Designing a minibinder for a Savagea DUF2922 protein

The target is a DUF2922 domain-containing protein from Savagea, and the sequence used may be just one domain of it.

Target sequence: MKELQLVFLTSLGKRVTYAIPDPRESMTEEEVVDVMQEIIATNAFLIDGGTLTEALEAKVVARDTSIVYAR

The binder is a 79-residue minibinder with this starting sequence: MSEFKEFAFPRLASEESAEEAGELFEELLKILKFLMDVDRVKRISDNAVVARNRNGRPIILFYEKDEDGEYFFYLVVER

This is the structural model for those sequences.
């Protein structure tokens, strides 16, 4: 399972990360940054008393889980 | 065996009206349609939609007011 992790800076100087499951197969840097700017522009996300101010990082993470034991 | 994974976005900013939650939900739908390349979006209620990802698997997006009166957005995907 892949997830797209979007990392933002808040107005209080904290980093927050949002994870989007099963992202589209490919995205350009420009496309991802445009979306992150749209998220910032909503100005509607409450983050521990602050708002999102800056897009810091976008990365795709692949996690593989194997079940070693299950009853 | 299929499992669903739930993701929650943060609470809305200080506004708690259903109208504001609905407007943000529509904006999130547009963003998620792009990021996840979903199609066949079908609204099943005022606060919930079902869609399909690029592999044809169902995705459910909805929002609800929690016990504290704040709105949360949920993304549920089949694994």
């Amino acid at each position: 399972m892949k997830e797209l992790q979007l990392v933002f800076l808040t107005s209080l100087g904290k980093r927050v990360t949002y994870a989007i499951p099963d992202p589209r197969e490919s995205m350009t840097e420009e496309e991802v940054v445009d979306v992150m700017q749209e998220i910032i522009a909503t100005n509607a996300f409450l983050i521990d008393g602050g708002t999102l101010t800056e897009a810091l990082e976008a990365k795709v993470v692949a996690r593989d889980t194997s079940i070693v034991y299950a009853r | 065996m299929s499992e669903f994974k739930e993701f929650a976005f943060p609470r809305l900013a200080s506004e708690e009206s259903a109208e504001e939650a609905g407007e943000l939900f529509e904006e999130l739908l547009k963003i998620l349609k792009f990021l996840m390349d979903v199609d066949r979006v079908k609204r099943i209620s005022d606060n919930a939609v079902v869609a399909r990802n690029r592999n044809g698997r169902p995705i459910i997006l909805f929002y609800e007011k929690d016990e504290d009166g704040e709105y949360f957005f949920y993304l549920v995907v089949e694994r």

The target's site includes strand residues Y18 to P21, the loop after them, a helix face from E31 to T42, and the loop from N43 to I47. All structures and binding effects described here are predictions, and none is a measurement. Mutations are always in the binder, and each candidate is built on the best design so far and compared with it.

What does A13→K do in a binder loop?

Result: Predicted affinity is about unchanged, and the mutation is not kept. A13 only grazes target N43, A44 and L46, and the longer lysine merely brushes A44, finding no partner for its charge.

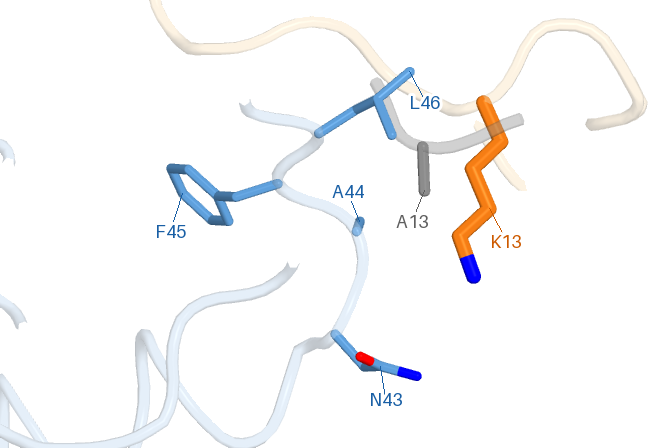
A13→K near target N43, A44, F45 and L46, with the old side chain gray, the new one orange and target residues blue. These views use one predicted model apiece and draw its polar contacts as dashes; the text counts only contacts that most of the models share.

How does F7→Y/R11→K/E16→F/R54→K affect binding?

Result: Predicted affinity increases, and all four mutations carry forward. On the binder's first strand, Y7 keeps phenylalanine's contacts with target A19 and P21 and adds a hydrogen bond to E3, as its hydroxyl allows. Loop residue F16 rests on target A44, where glutamate had no steady contact. In contrast, K11 loses a backbone hydrogen bond to target L46, and K54 trades one to target P23 for simple packing. Y7 and F16 are plausible sources of the gain, but neither is tested alone.

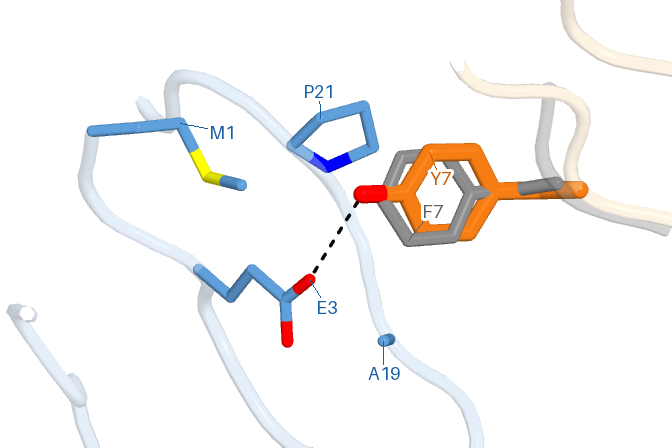
F7→Y with target M1, E3, A19 and P21.

What follows from L24→E/D37→P?

Result: The modelled interaction gets weaker. L24, in the binder's first helix, lies against target T42 and A44, while glutamate keeps only A44 and brings a charge to a largely nonpolar patch. Loop residue 37 still touches target R24, but proline cannot complement its positive charge. Binder F16, L32 and F34 also lose contacts, so the cost may be spread out.

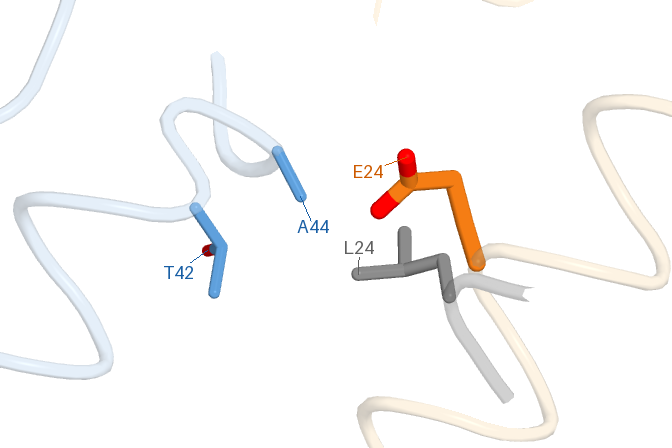
L24→E beside target T42 and A44.

How does L12→F/F16→Y/L32→I/F34→D fare?

Result: It is predicted to destabilize the complex. Helix residue F34 covers target R24, M27, E31 and V35. Aspartate keeps the backbone hydrogen bond to R24 but gives up that packing and sits near the like charge of target E38, making it a likely culprit. In the binder loop, F12 and Y16 barely reach the target, while I32 preserves the contact with target I20.

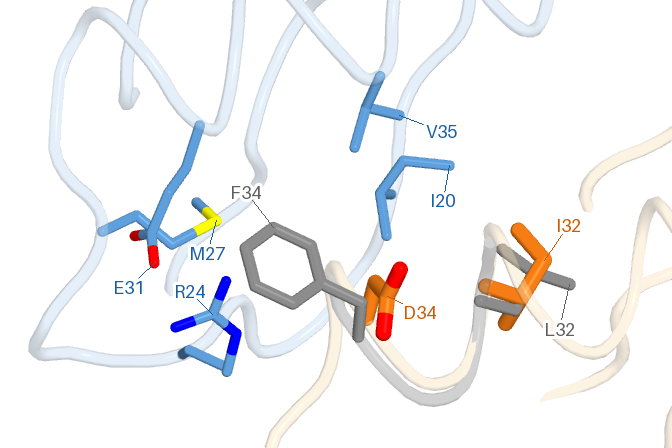
F34→D and L32→I with target I20, R24, M27, E31 and V35.

What happens with A13→K/E27→L?

Result: Predicted affinity is higher, and both mutations are kept. This time K13 lies along target N43, A44 and F45, hydrogen bonding to N43 and pairing backbones with A44. In the helix, L27 rests against target E38, and binder K30 forms a salt bridge with that residue. Removing a negative charge near E38 may help. Since A13→K did little on the starting design, its new contacts probably depend on E27→L or the mutations adopted earlier.

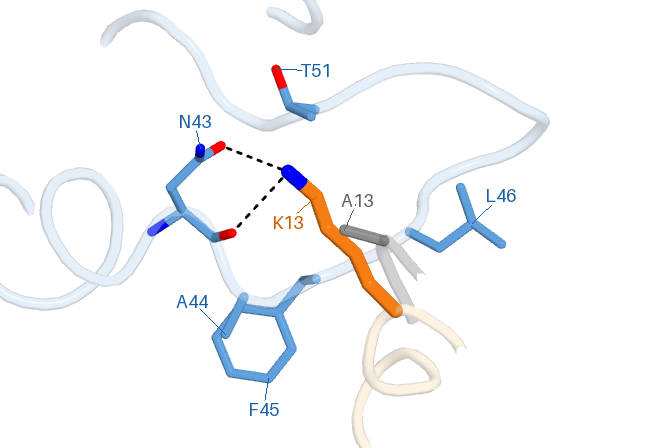
A13→K with target N43, A44, F45, L46 and T51.

What is the effect of I31→S/L35→E in the helix?

Result: The candidate is far less likely to bind, by the model, and has no reliable bound arrangement. Before the change, I31 touches target V35, and L35 nestles among target L4, I20 and V35 while pairing backbones with R24. A small polar residue and a charged one probably suit this hydrophobic patch poorly, though their effects cannot be separated.

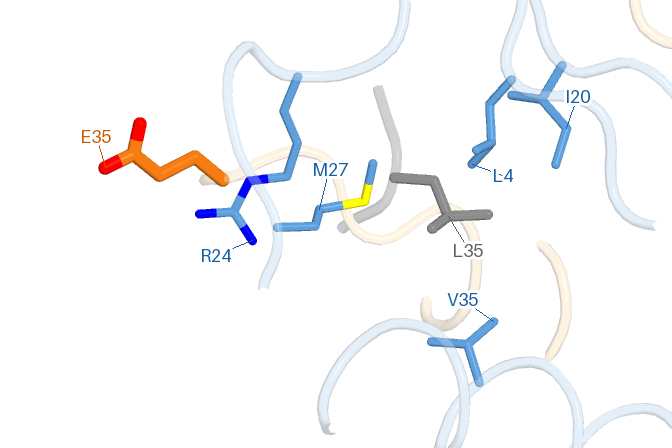
L35→E laid onto the earlier design's pose, with target L4, I20, R24, M27 and V35.

How does the complex respond to Y7→L/L27→Q/L35→M/M36→I?

Result: Predicted affinity decreases sharply, and the model cannot place the binder with confidence. Leucine at 7 lacks the hydroxyl to reach target E3, and glutamine makes position 27 polar. L35 and M36, which both lie on target I20, stay hydrophobic but change shape. Shape may therefore matter there, but no single mutation can be blamed.

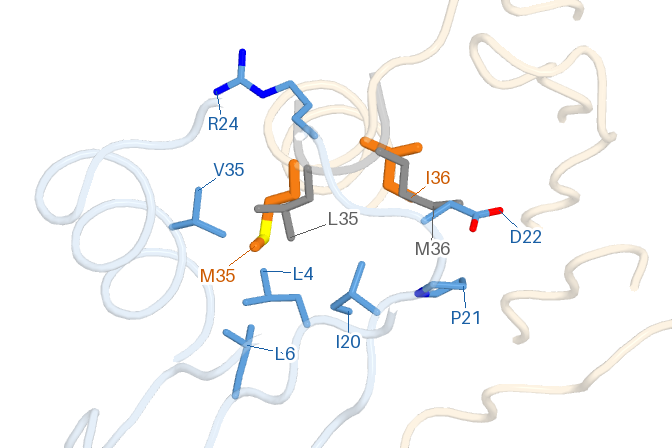
L35→M and M36→I with target L4, I20, P21, R24 and V35.

What does L12→I do by itself?

Result: The modelled interaction stays about as strong, so leucine remains. This loop leucine touches target A44 and F45, whereas isoleucine touches only F45. The A44 contact appears dispensable.

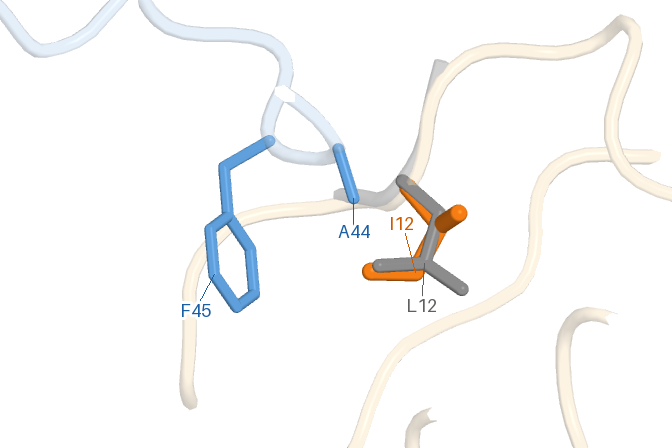
L12→I beside target A44 and F45.

What comes of L32→Y/F34→L/D37→E/L75→A?

Result: Predicted affinity is lower. L34 retains the backbone hydrogen bond to target R24 but loses the ring's broad packing, and strand residue A75 no longer reaches target P21. Y32 still meets target I20, and E37 adds a backbone hydrogen bond to target D22, while binder K54 slips off D22 and P23. Lost nonpolar coverage at 34 and 75 is a reasonable explanation.

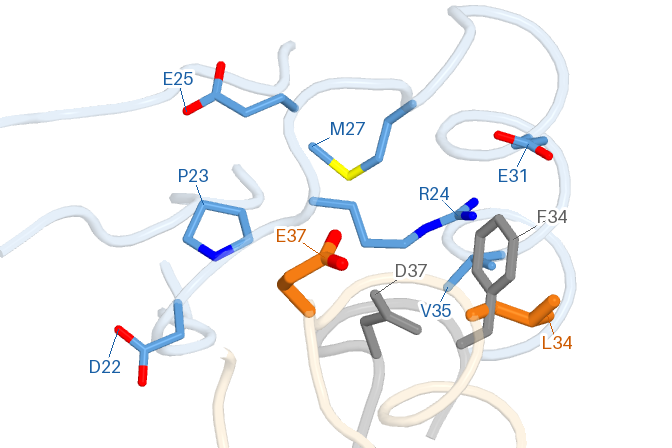
F34→L and D37→E with target D22, R24, M27, E31 and V35.

How does the loop take P10→V/L12→Y?

Result: The modelled interaction gets much weaker, with no dependable placement of the binder. P10 had fitted against target Y18, F45 and I47, and L12 against A44 and F45. Valine lacks proline's backbone constraint, and tyrosine adds bulk nearby, so either could disturb the loop.

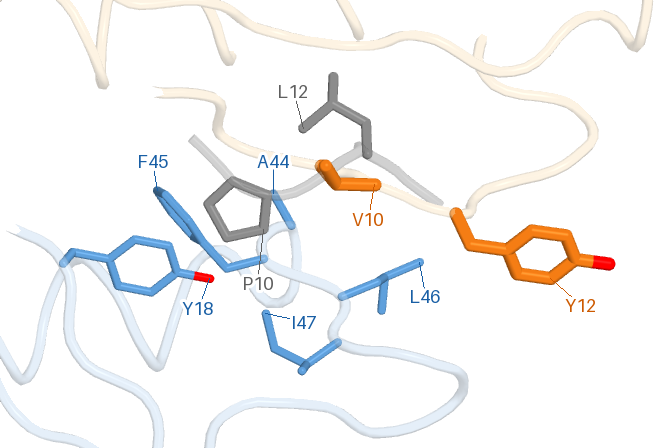
P10→V and L12→Y with target Y18, A44, F45, L46 and I47.

What about P10→V/L32→A?

Result: Predicted affinity decreases. V10 makes no steady contact despite being hydrophobic, and A32 falls short of target I20. Binder L12 also leaves target F45, and Y7 loses its hydrogen bond to target E3. The drop is milder than with P10→V/L12→Y, hinting that tyrosine added to that loss.

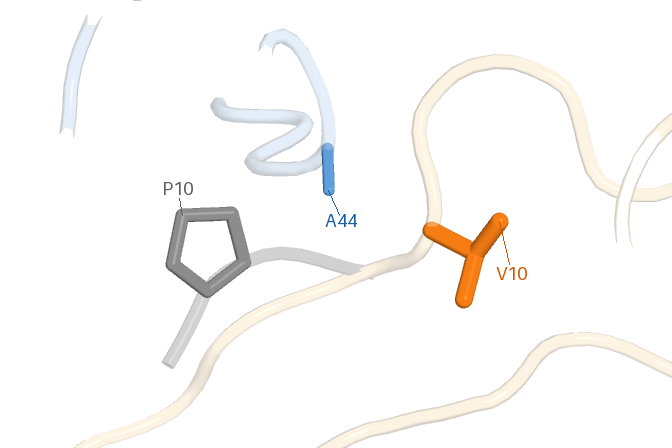
P10→V near target A44, with the old binder laid onto the new pose.

What does P10→S do alone?

Result: It is predicted to destabilize the complex greatly. Serine keeps the contact with target F45 but loses Y18 and I47. Binder K11 also loses its backbone hydrogen bond to target L46, and L12 comes off F45. This single mutation suggests that proline both fills a hydrophobic spot and holds the neighboring loop in shape.

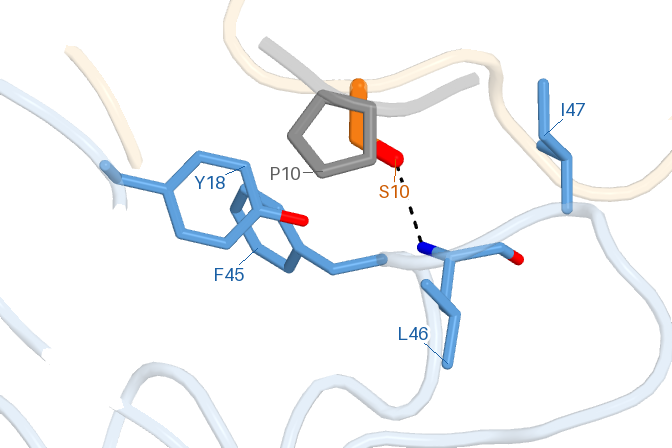
P10→S with target Y18, F45, L46 and I47.

How does L12→V compare?

Result: The modelled interaction gets stronger, and valine is carried forward. Like isoleucine, it touches target F45 but not A44. Binder P10 and K13 even lose some packing, so the contacts do not explain the gain. A smaller side chain may fit the loop more easily, consistent with the neutral isoleucine and the weaker candidates carrying aromatics here.

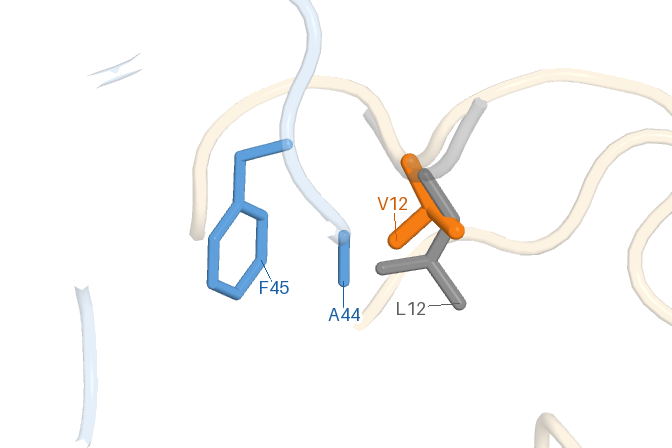
L12→V beside target A44 and F45.

What is the effect of A21→V/G22→K/I59→V?

Result: Predicted affinity increases, and all three are retained. Positions 21 and 22 lie in the helix and 59 in a strand, none steadily touching the target before or after. Elsewhere, binder P10, K11 and K13 gain packing on target I47, L46 and F45 respectively, while L32 and K54 lose contacts. The benefit is presumably indirect, perhaps because lysine favors a helix more than glycine does.

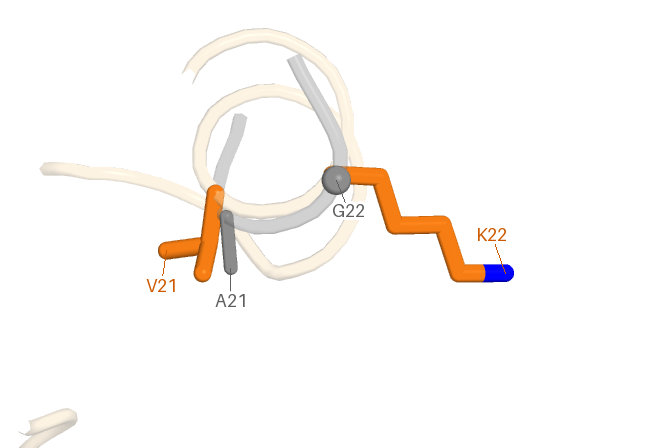
A21→V and G22→K, with no target residue close enough to be drawn.

How does V38→L/E70→D fare?

Result: This pair is predicted to stabilize the complex and is kept. Neither loop position 38 nor strand position 70 has a steady target contact in either form. However, binder D37 gains a salt bridge with target R24, L32 returns to I20 and K54 to D22, while F16 leaves N43. A subtle repositioning may be responsible.

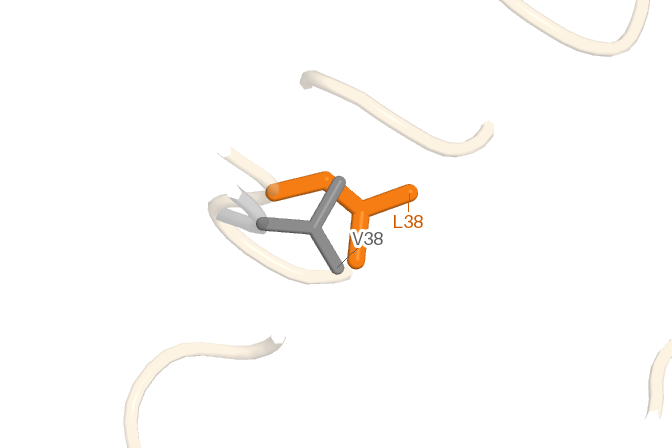
V38→L, with no target residue near enough to be drawn.

What happens with P58→R/R79→E in the binder's strands?

Result: Predicted affinity hardly changes, and neither mutation is adopted. Position 58 stays clear of the target. R79 lies against target M1 and forms a salt bridge with D22, whereas glutamate only skims M1. Binder Y7 also loses its hydrogen bond to target E3, while F16 regains N43. The lost polar contacts appear nonessential or offset by other changes.

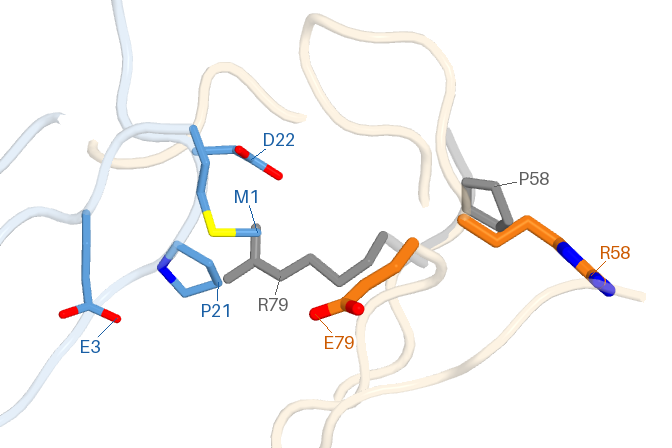
R79→E and P58→R with target M1, E3, P21 and D22.

The best design overall is the one completed by V38→L/E70→D. Its predicted affinity is far higher than the starting design's, and its interface is modelled with confidence.

Final sequence: MSEFKEYAFPKVKSEFSAEEVKELFELLLKILKFLMDLDRVKRISDNAVVARNKNGRPVILFYEKDEDGDYFFYLVVER

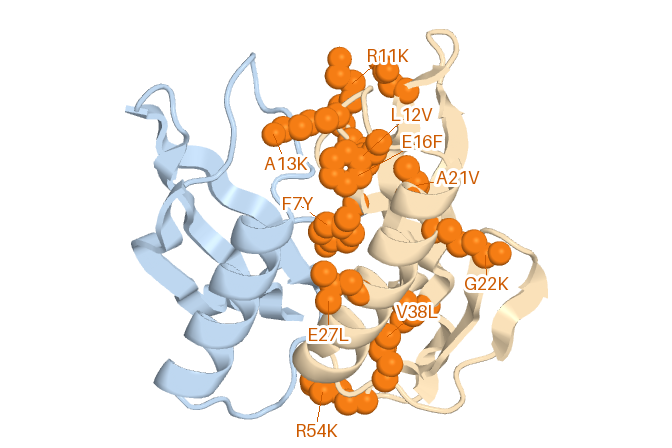
The whole final complex, with the target pale blue, the binder pale orange and side chains that differ from the start as orange spheres.

For this target, the predictions favor a binder that covers two largely hydrophobic patches. At target Y18, A44, F45 and I47, they favor proline at binder position 10, a small valine at 12, and nonpolar F16 and L24. Around target I20, P21 and V35, they favor keeping I31, L32, L35, M36, L75 and the broad ring of F34, although these were changed only in groups.

Polar partners complete the modelled interface: binder Y7 with target E3, K13 with N43, K30 with E38, and D37 with R24. The clearest change to avoid is replacing P10. The grouped mutations also argue against aromatics at 12, acidic residues at 24, 34 or 35, and shrinking the side chains that cover the target's hydrophobic surface.